Side chain changes in a minibinder against a HEAT repeat protein

The target was a HEAT repeat domain-containing protein, or possibly one domain of it. The site lay across its helices, where a hydrophobic patch and a tyrosine were bordered by charged side chains, most of them positive.

Target sequence: MRLSEILNKDDKALFSVCLKVLGESEFNKVKAKAIEAALYCAKDSPELKKVNIARRAINSVMVIKLKRKGITNWRQLLDK

Starting binder, 67 residues: SEVEEFVRKLKSMGGAGRFQLFALKNGDGEEVPENSSDHKELWKELYNIFKNFSEDKKKEVIELAEN

Every structure and effect on binding here is a prediction model's best guess, and none was measured.

The starting binder met the target with its second helix, a loop after that helix, and Glu66 in its fourth helix. Each step made one change to the template, meaning the best binder so far, and was compared with it.

The first step examined F22M, in the second helix, and predicted binding was greatly diminished. The binder's Phe22 had rested against the target's Lys33, Glu36, Ala37 and Tyr40. With methionine, the model could not place the binder reliably. A flexible chain was presumably a poor substitute for a broad, rigid ring on this surface.

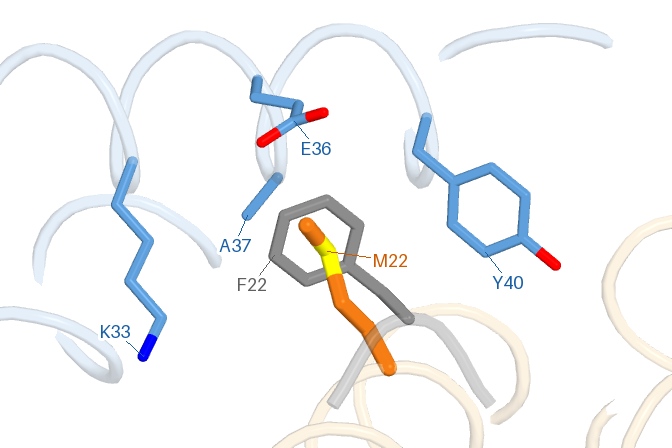
F22M beside target Lys33, Glu36, Ala37 and Tyr40, with the old side chain gray, the new one orange and target residues blue. Each close-up shows one of several predicted models, with close polar atoms joined by dashes; only those that persist from model to model count as bonds in the text.

Once D28E was in the loop, predicted affinity was higher. The binder's Asp28 had formed a salt bridge with target Lys33. Glu28 kept it and also paired with target Arg68, probably because an extra methylene gave the same charge more reach. Although binder Asn26 lost its contact with Lys33, D28E became part of the template.

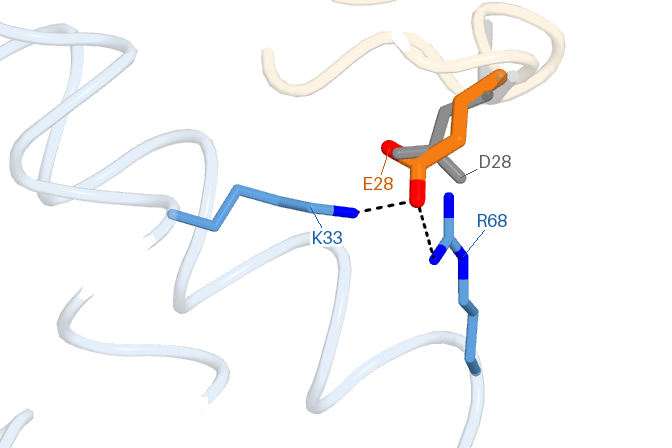
D28E with target Lys33 and Arg68.

F19I, in the second helix, was predicted to strongly disfavor complex formation. The binder's Phe19 had covered a largely hydrophobic patch that included target Cys41, Ala57, Ser60, Val61 and Ile64. Isoleucine reached only the target's Arg56 and Ala57, which suggested that being hydrophobic was not enough without the size and shape of the ring.

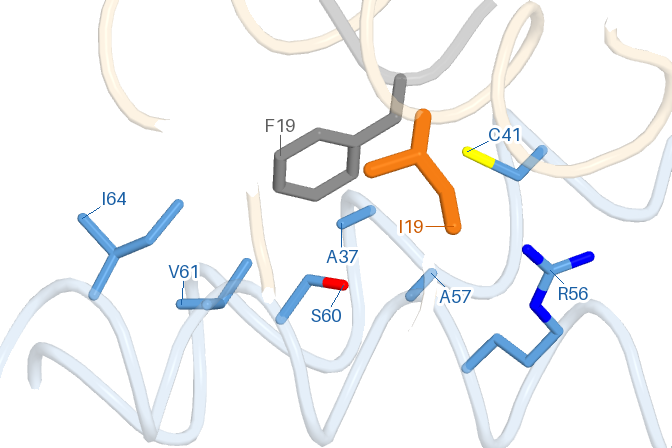
F19I with target residues including Cys41, Arg56, Ala57 and Ile64.

Against the template, R18L was predicted to make a far poorer binder. Arg18, in the binder's second helix, had lain against target Tyr40 and Cys41 and donated a hydrogen bond to the Tyr40 backbone. Leucine's side chain cannot make that bond, which may be part of why no dependable binding arrangement emerged.

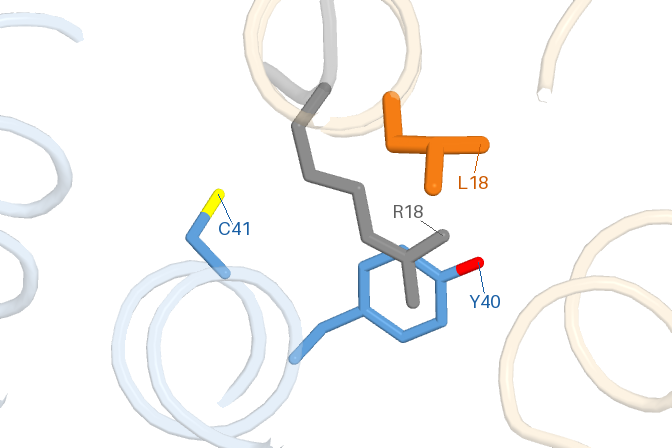
R18L with target Tyr40 and Cys41.

According to the model, N26K likely enhanced binding. Asn26, in the binder's second helix, had no lasting contact in the template, whereas lysine formed a salt bridge with target Glu36. A longer, positive side chain apparently suited this acidic spot in an otherwise basic border. N26K joined D28E in the template.

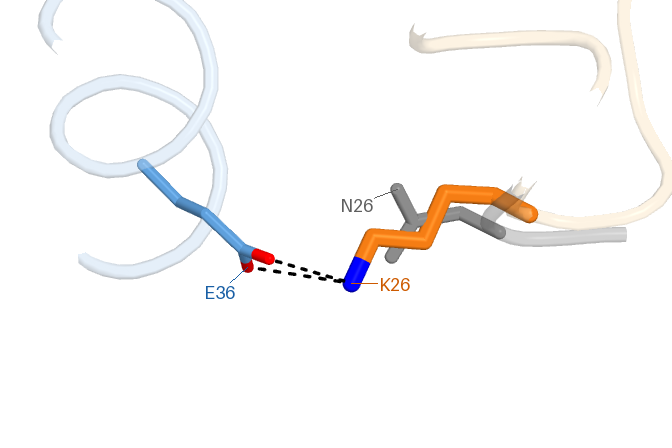
N26K with target Glu36.

The next step examined E31L, in the loop, and modelled binding fell sharply. The binder's Glu31 had touched target Ile64 and formed a salt bridge with target Arg68. Leucine touched both but had no charge to offer. A salt bridge gained between binder Glu34 and target Lys67 seemingly could not make up for the lost one.

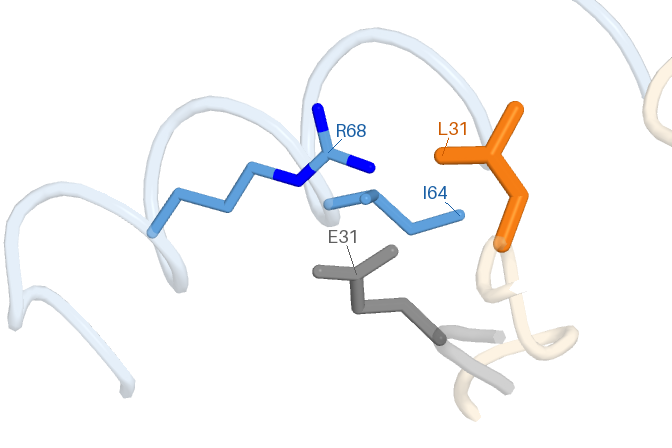
E31L with target Ile64 and Arg68, the old binder laid onto the new pose.

With E66M in the fourth helix, expected affinity was much lower. The binder's Glu66 had leaned on target Tyr40 and hydrogen bonded to it, while methionine found no stable contact. The binder shifted, its Lys25 leaving target Tyr40 and its Glu31 leaving target Ile64. The glutamate may therefore have helped to position the wider interface.

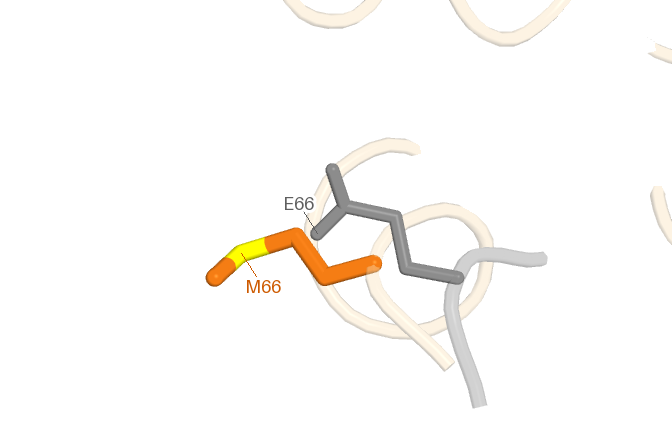
E66M, with the old binder laid onto the new pose.

R18K, in the second helix, heavily disfavored complex formation in the model. Lysine kept the positive charge but lost the arginine's hold on target Tyr40 and Cys41. The binder moved, and its Glu66 no longer nestled against that tyrosine. Taken with R18L, this pointed to a need for arginine's reach and flat, hydrogen bonding tip.

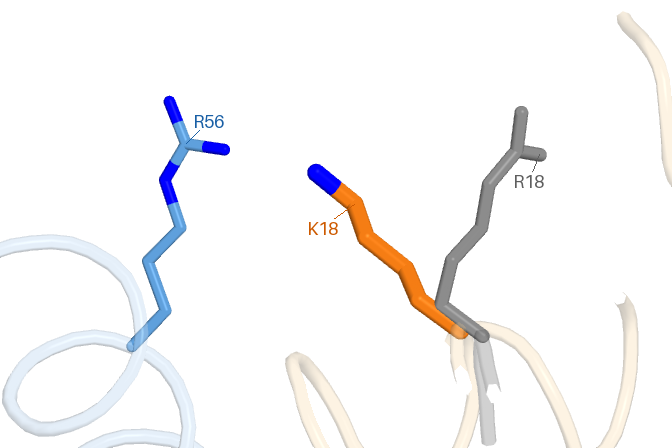
R18K with target Arg56, the old binder laid onto the new pose.

Compared with the template, G15P was predicted to make a better binder. Gly15, in the binder's second helix, had made no consistent contact, and proline set its ring against target Ile53. The added hydrophobic contact was a plausible cause, though proline may also have stiffened the backbone. G15P was carried forward with D28E and N26K.

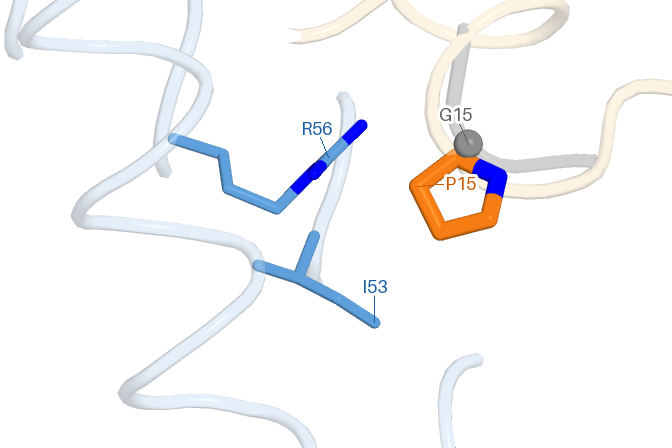
G15P with target Ile53 and Arg56.

By the model's account, E66D likely diminished binding a great deal. Aspartate kept the charge of the binder's Glu66 but lost its hydrogen bond, only grazing target Tyr40 and Lys43. Binder Lys25 also left Tyr40, and binder Asn35 lost its hydrogen bonds with target Arg56. New contacts, including a backbone hydrogen bond from binder Ala65 to Tyr40, did not compensate. The acid was probably too short.

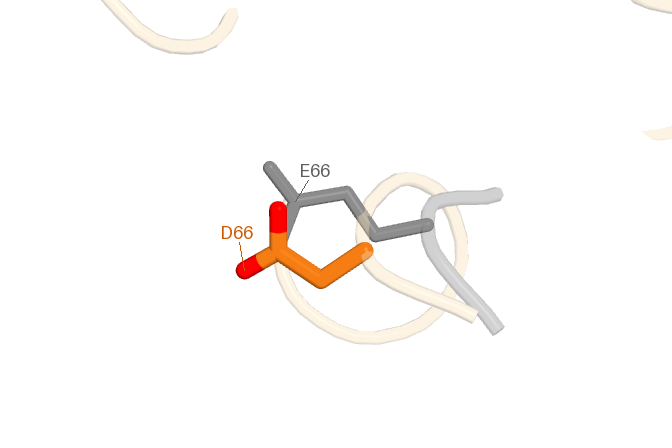
E66D, with the old binder laid onto the new pose.

Here F19I was examined again, on the updated template, and predicted binding was greatly reduced. Isoleucine touched target Cys41, Arg56 and Ala57 but gave up the ring's contacts with target Ala37, Ser60, Val61 and Ile64. Binder Pro15 and Pro33 gained contacts, while binder Arg18 stopped lying against target Tyr40. As before, the smaller side chain seemed unable to span the patch.

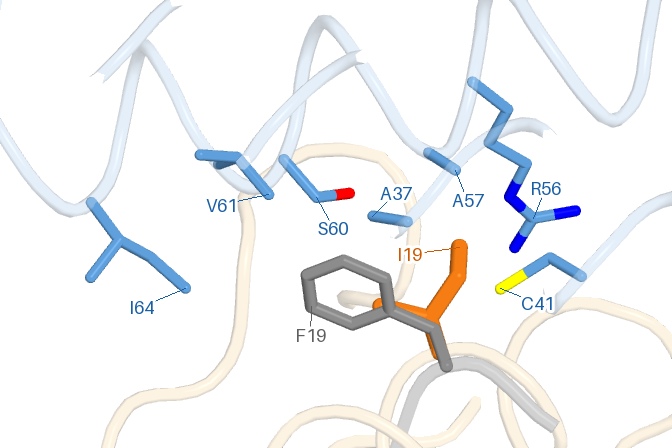
F19I with target residues including Ala37, Cys41, Ala57 and Val61.

Once K25M was in the second helix, computed affinity was far lower. The binder's Lys25 had lain along target Tyr40, and with methionine the model settled on no trustworthy complex. That contact alone did not explain the result, since methionine can usually sit well against an aromatic ring. The lysine's charge may have mattered.

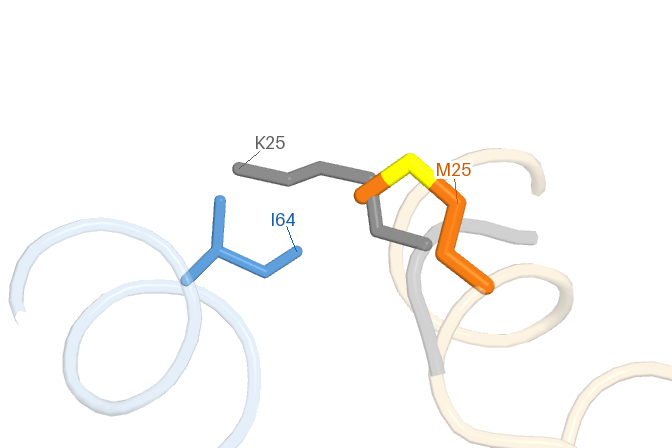
K25M with target Ile64, the old binder laid onto the new pose.

E31L, repeated on the current template, was predicted to strongly disfavor the complex. Where the binder's Glu31 had met target Ile64 and paired with Arg68, leucine this time held no contact. Binder Arg18 traded its hydrogen bond to target Tyr40 for bonds to Cys41 and Ser45, and binder Leu21 came off the tyrosine. Both tests suggested that the loop depended on this salt bridge.

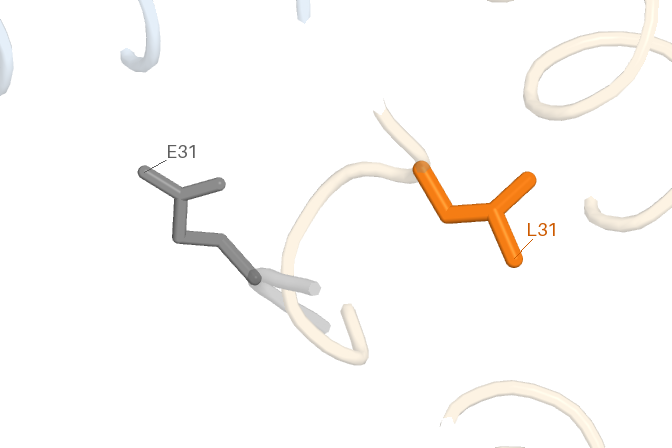
E31L, with the old binder laid onto the new pose.

Set against the template, E66Y was expected to give a much poorer binder. It put a bulky, neutral ring where the binder's Glu66 had hydrogen bonded to target Tyr40, and the binder's placement became uncertain. With methionine and aspartate also faring badly, this fourth helix position appeared to need both glutamate's length and its carboxylate.

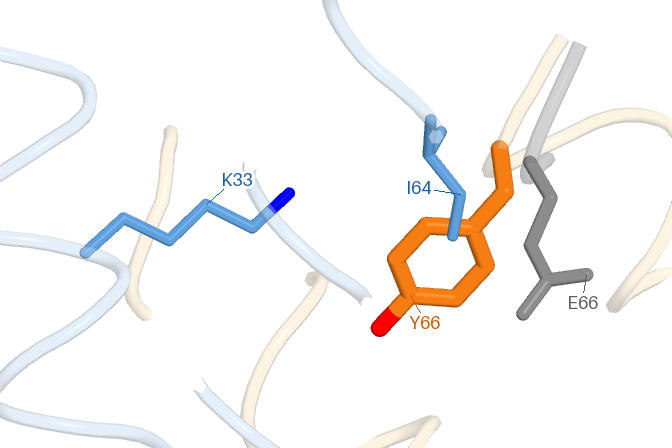
E66Y with target Lys33 and Ile64, the old binder laid onto the new pose.

The model indicated that F19V likely weakened binding severely. The binder's Phe19 had stretched from target Ala37 and Cys41 across to Val61 and Ile64, and valine yielded no convincing complex. Branched like isoleucine and smaller still, it presumably left too much of the patch uncovered.

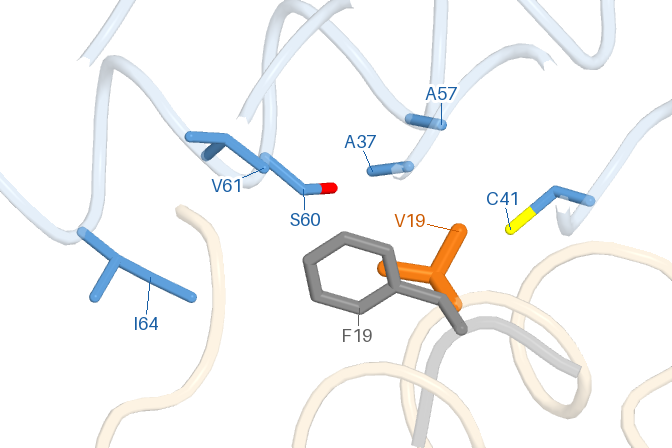
F19V with target Ala37, Cys41, Ala57, Ser60, Val61 and Ile64.

The following step examined N35H, in the loop, and computed binding dropped steeply. The binder's Asn35 had hydrogen bonded to target Ser60 and to target Arg56, the latter through backbone atoms on both sides. Histidine touched both and bonded to target Asn59 and Ser60, but the Arg56 bonds were gone, and binder Glu66 eased off target Tyr40. The compact amide probably fitted a geometry that the ring could not.

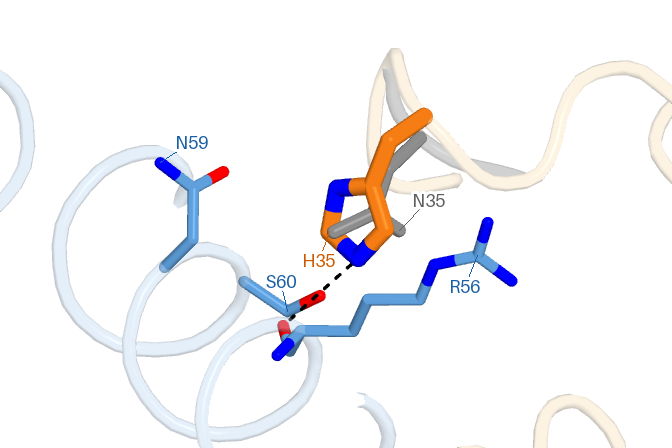
N35H with target Arg56, Asn59 and Ser60.

With F19T in the second helix, predicted affinity was much lower. Small, polar threonine replaced the ring that had covered the target's hydrophobic patch, and the model found no reliable way to seat the binder. As with isoleucine and valine, lost nonpolar surface was the likeliest cause.

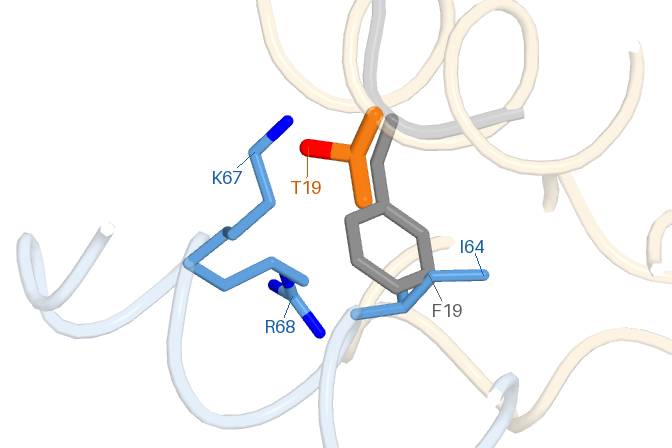
F19T with target Ile64, Lys67 and Arg68, the old binder laid onto the new pose.

P33L, in the loop, was computed to disfavor complex formation by a wide margin. The binder's Pro33 had sat against target Ser60, whereas leucine kept no contact. Binder Asn35 lost its hydrogen bonds with target Arg56 and met target Ile64 and Lys67. Proline's rigidity may have held the loop in shape for its neighbors.

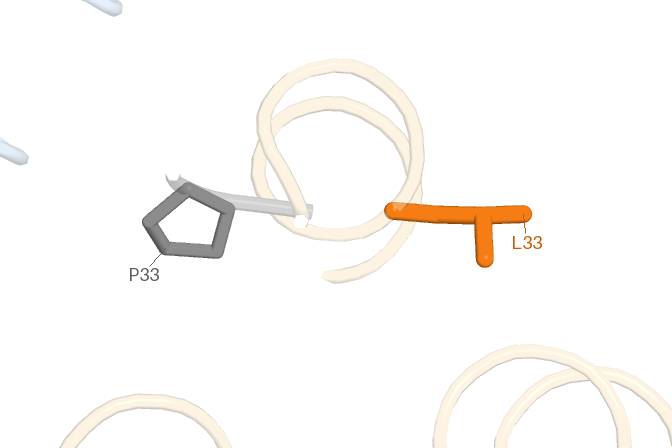
P33L, with the old binder laid onto the new pose.

Relative to the template, E28L was predicted to leave a far poorer binder. The loop's Glu28 had bridged target Lys33 and Arg68, but leucine merely brushed them and nearby Ile64 and Lys65. Binder Gly27 gained a backbone hydrogen bond to Arg68, while binder Arg18, Leu21 and Lys25 each lost an interaction with target Tyr40. This positive stretch of the target seemed to call for an acid.

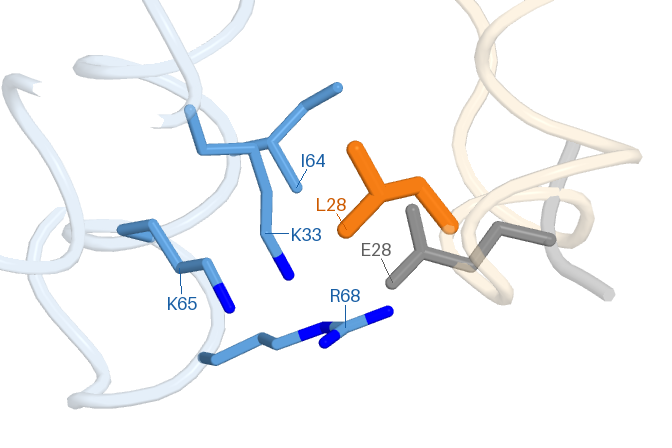
E28L with target Lys33, Ile64, Lys65 and Arg68.

The best design overall carried G15P, N26K and D28E. It ranked far above the start, and its interface was predicted with confidence.

Final binder: SEVEEFVRKLKSMGPAGRFQLFALKKGEGEEVPENSSDHKELWKELYNIFKNFSEDKKKEVIELAEN

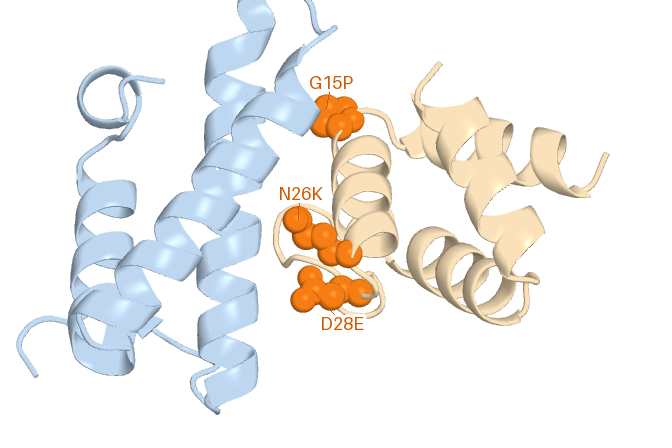
The final complex, with the target pale blue, the binder pale orange and side chains that differ from the start as orange spheres.

The predictions favored a binder with aromatic rings at the center of its second helix: Phe19 over the target's hydrophobic patch and Phe22 beside target Ala37 and Tyr40. That tyrosine was best surrounded by the binder's Arg18, Leu21, Lys25 and Glu66, with the arginine and glutamate supplying hydrogen bonds. At the edges, the model preferred long, complementary charges, with binder Lys26 facing target Glu36, binder Glu28 between target Lys33 and Arg68, and binder Glu31 also at Arg68. It likewise favored binder Pro15 against target Ile53, and binder Pro33 and Asn35 holding the loop by target Ser60 and Arg56.

The changes to avoid, on these predictions, were trading either ring for a smaller or more flexible side chain, replacing interface charges with hydrophobic residues, and putting bulkier residues at binder positions 33 and 35. Even R18K and E66D, which preserved charge, fared far worse, so reach and shape appeared to matter alongside charge.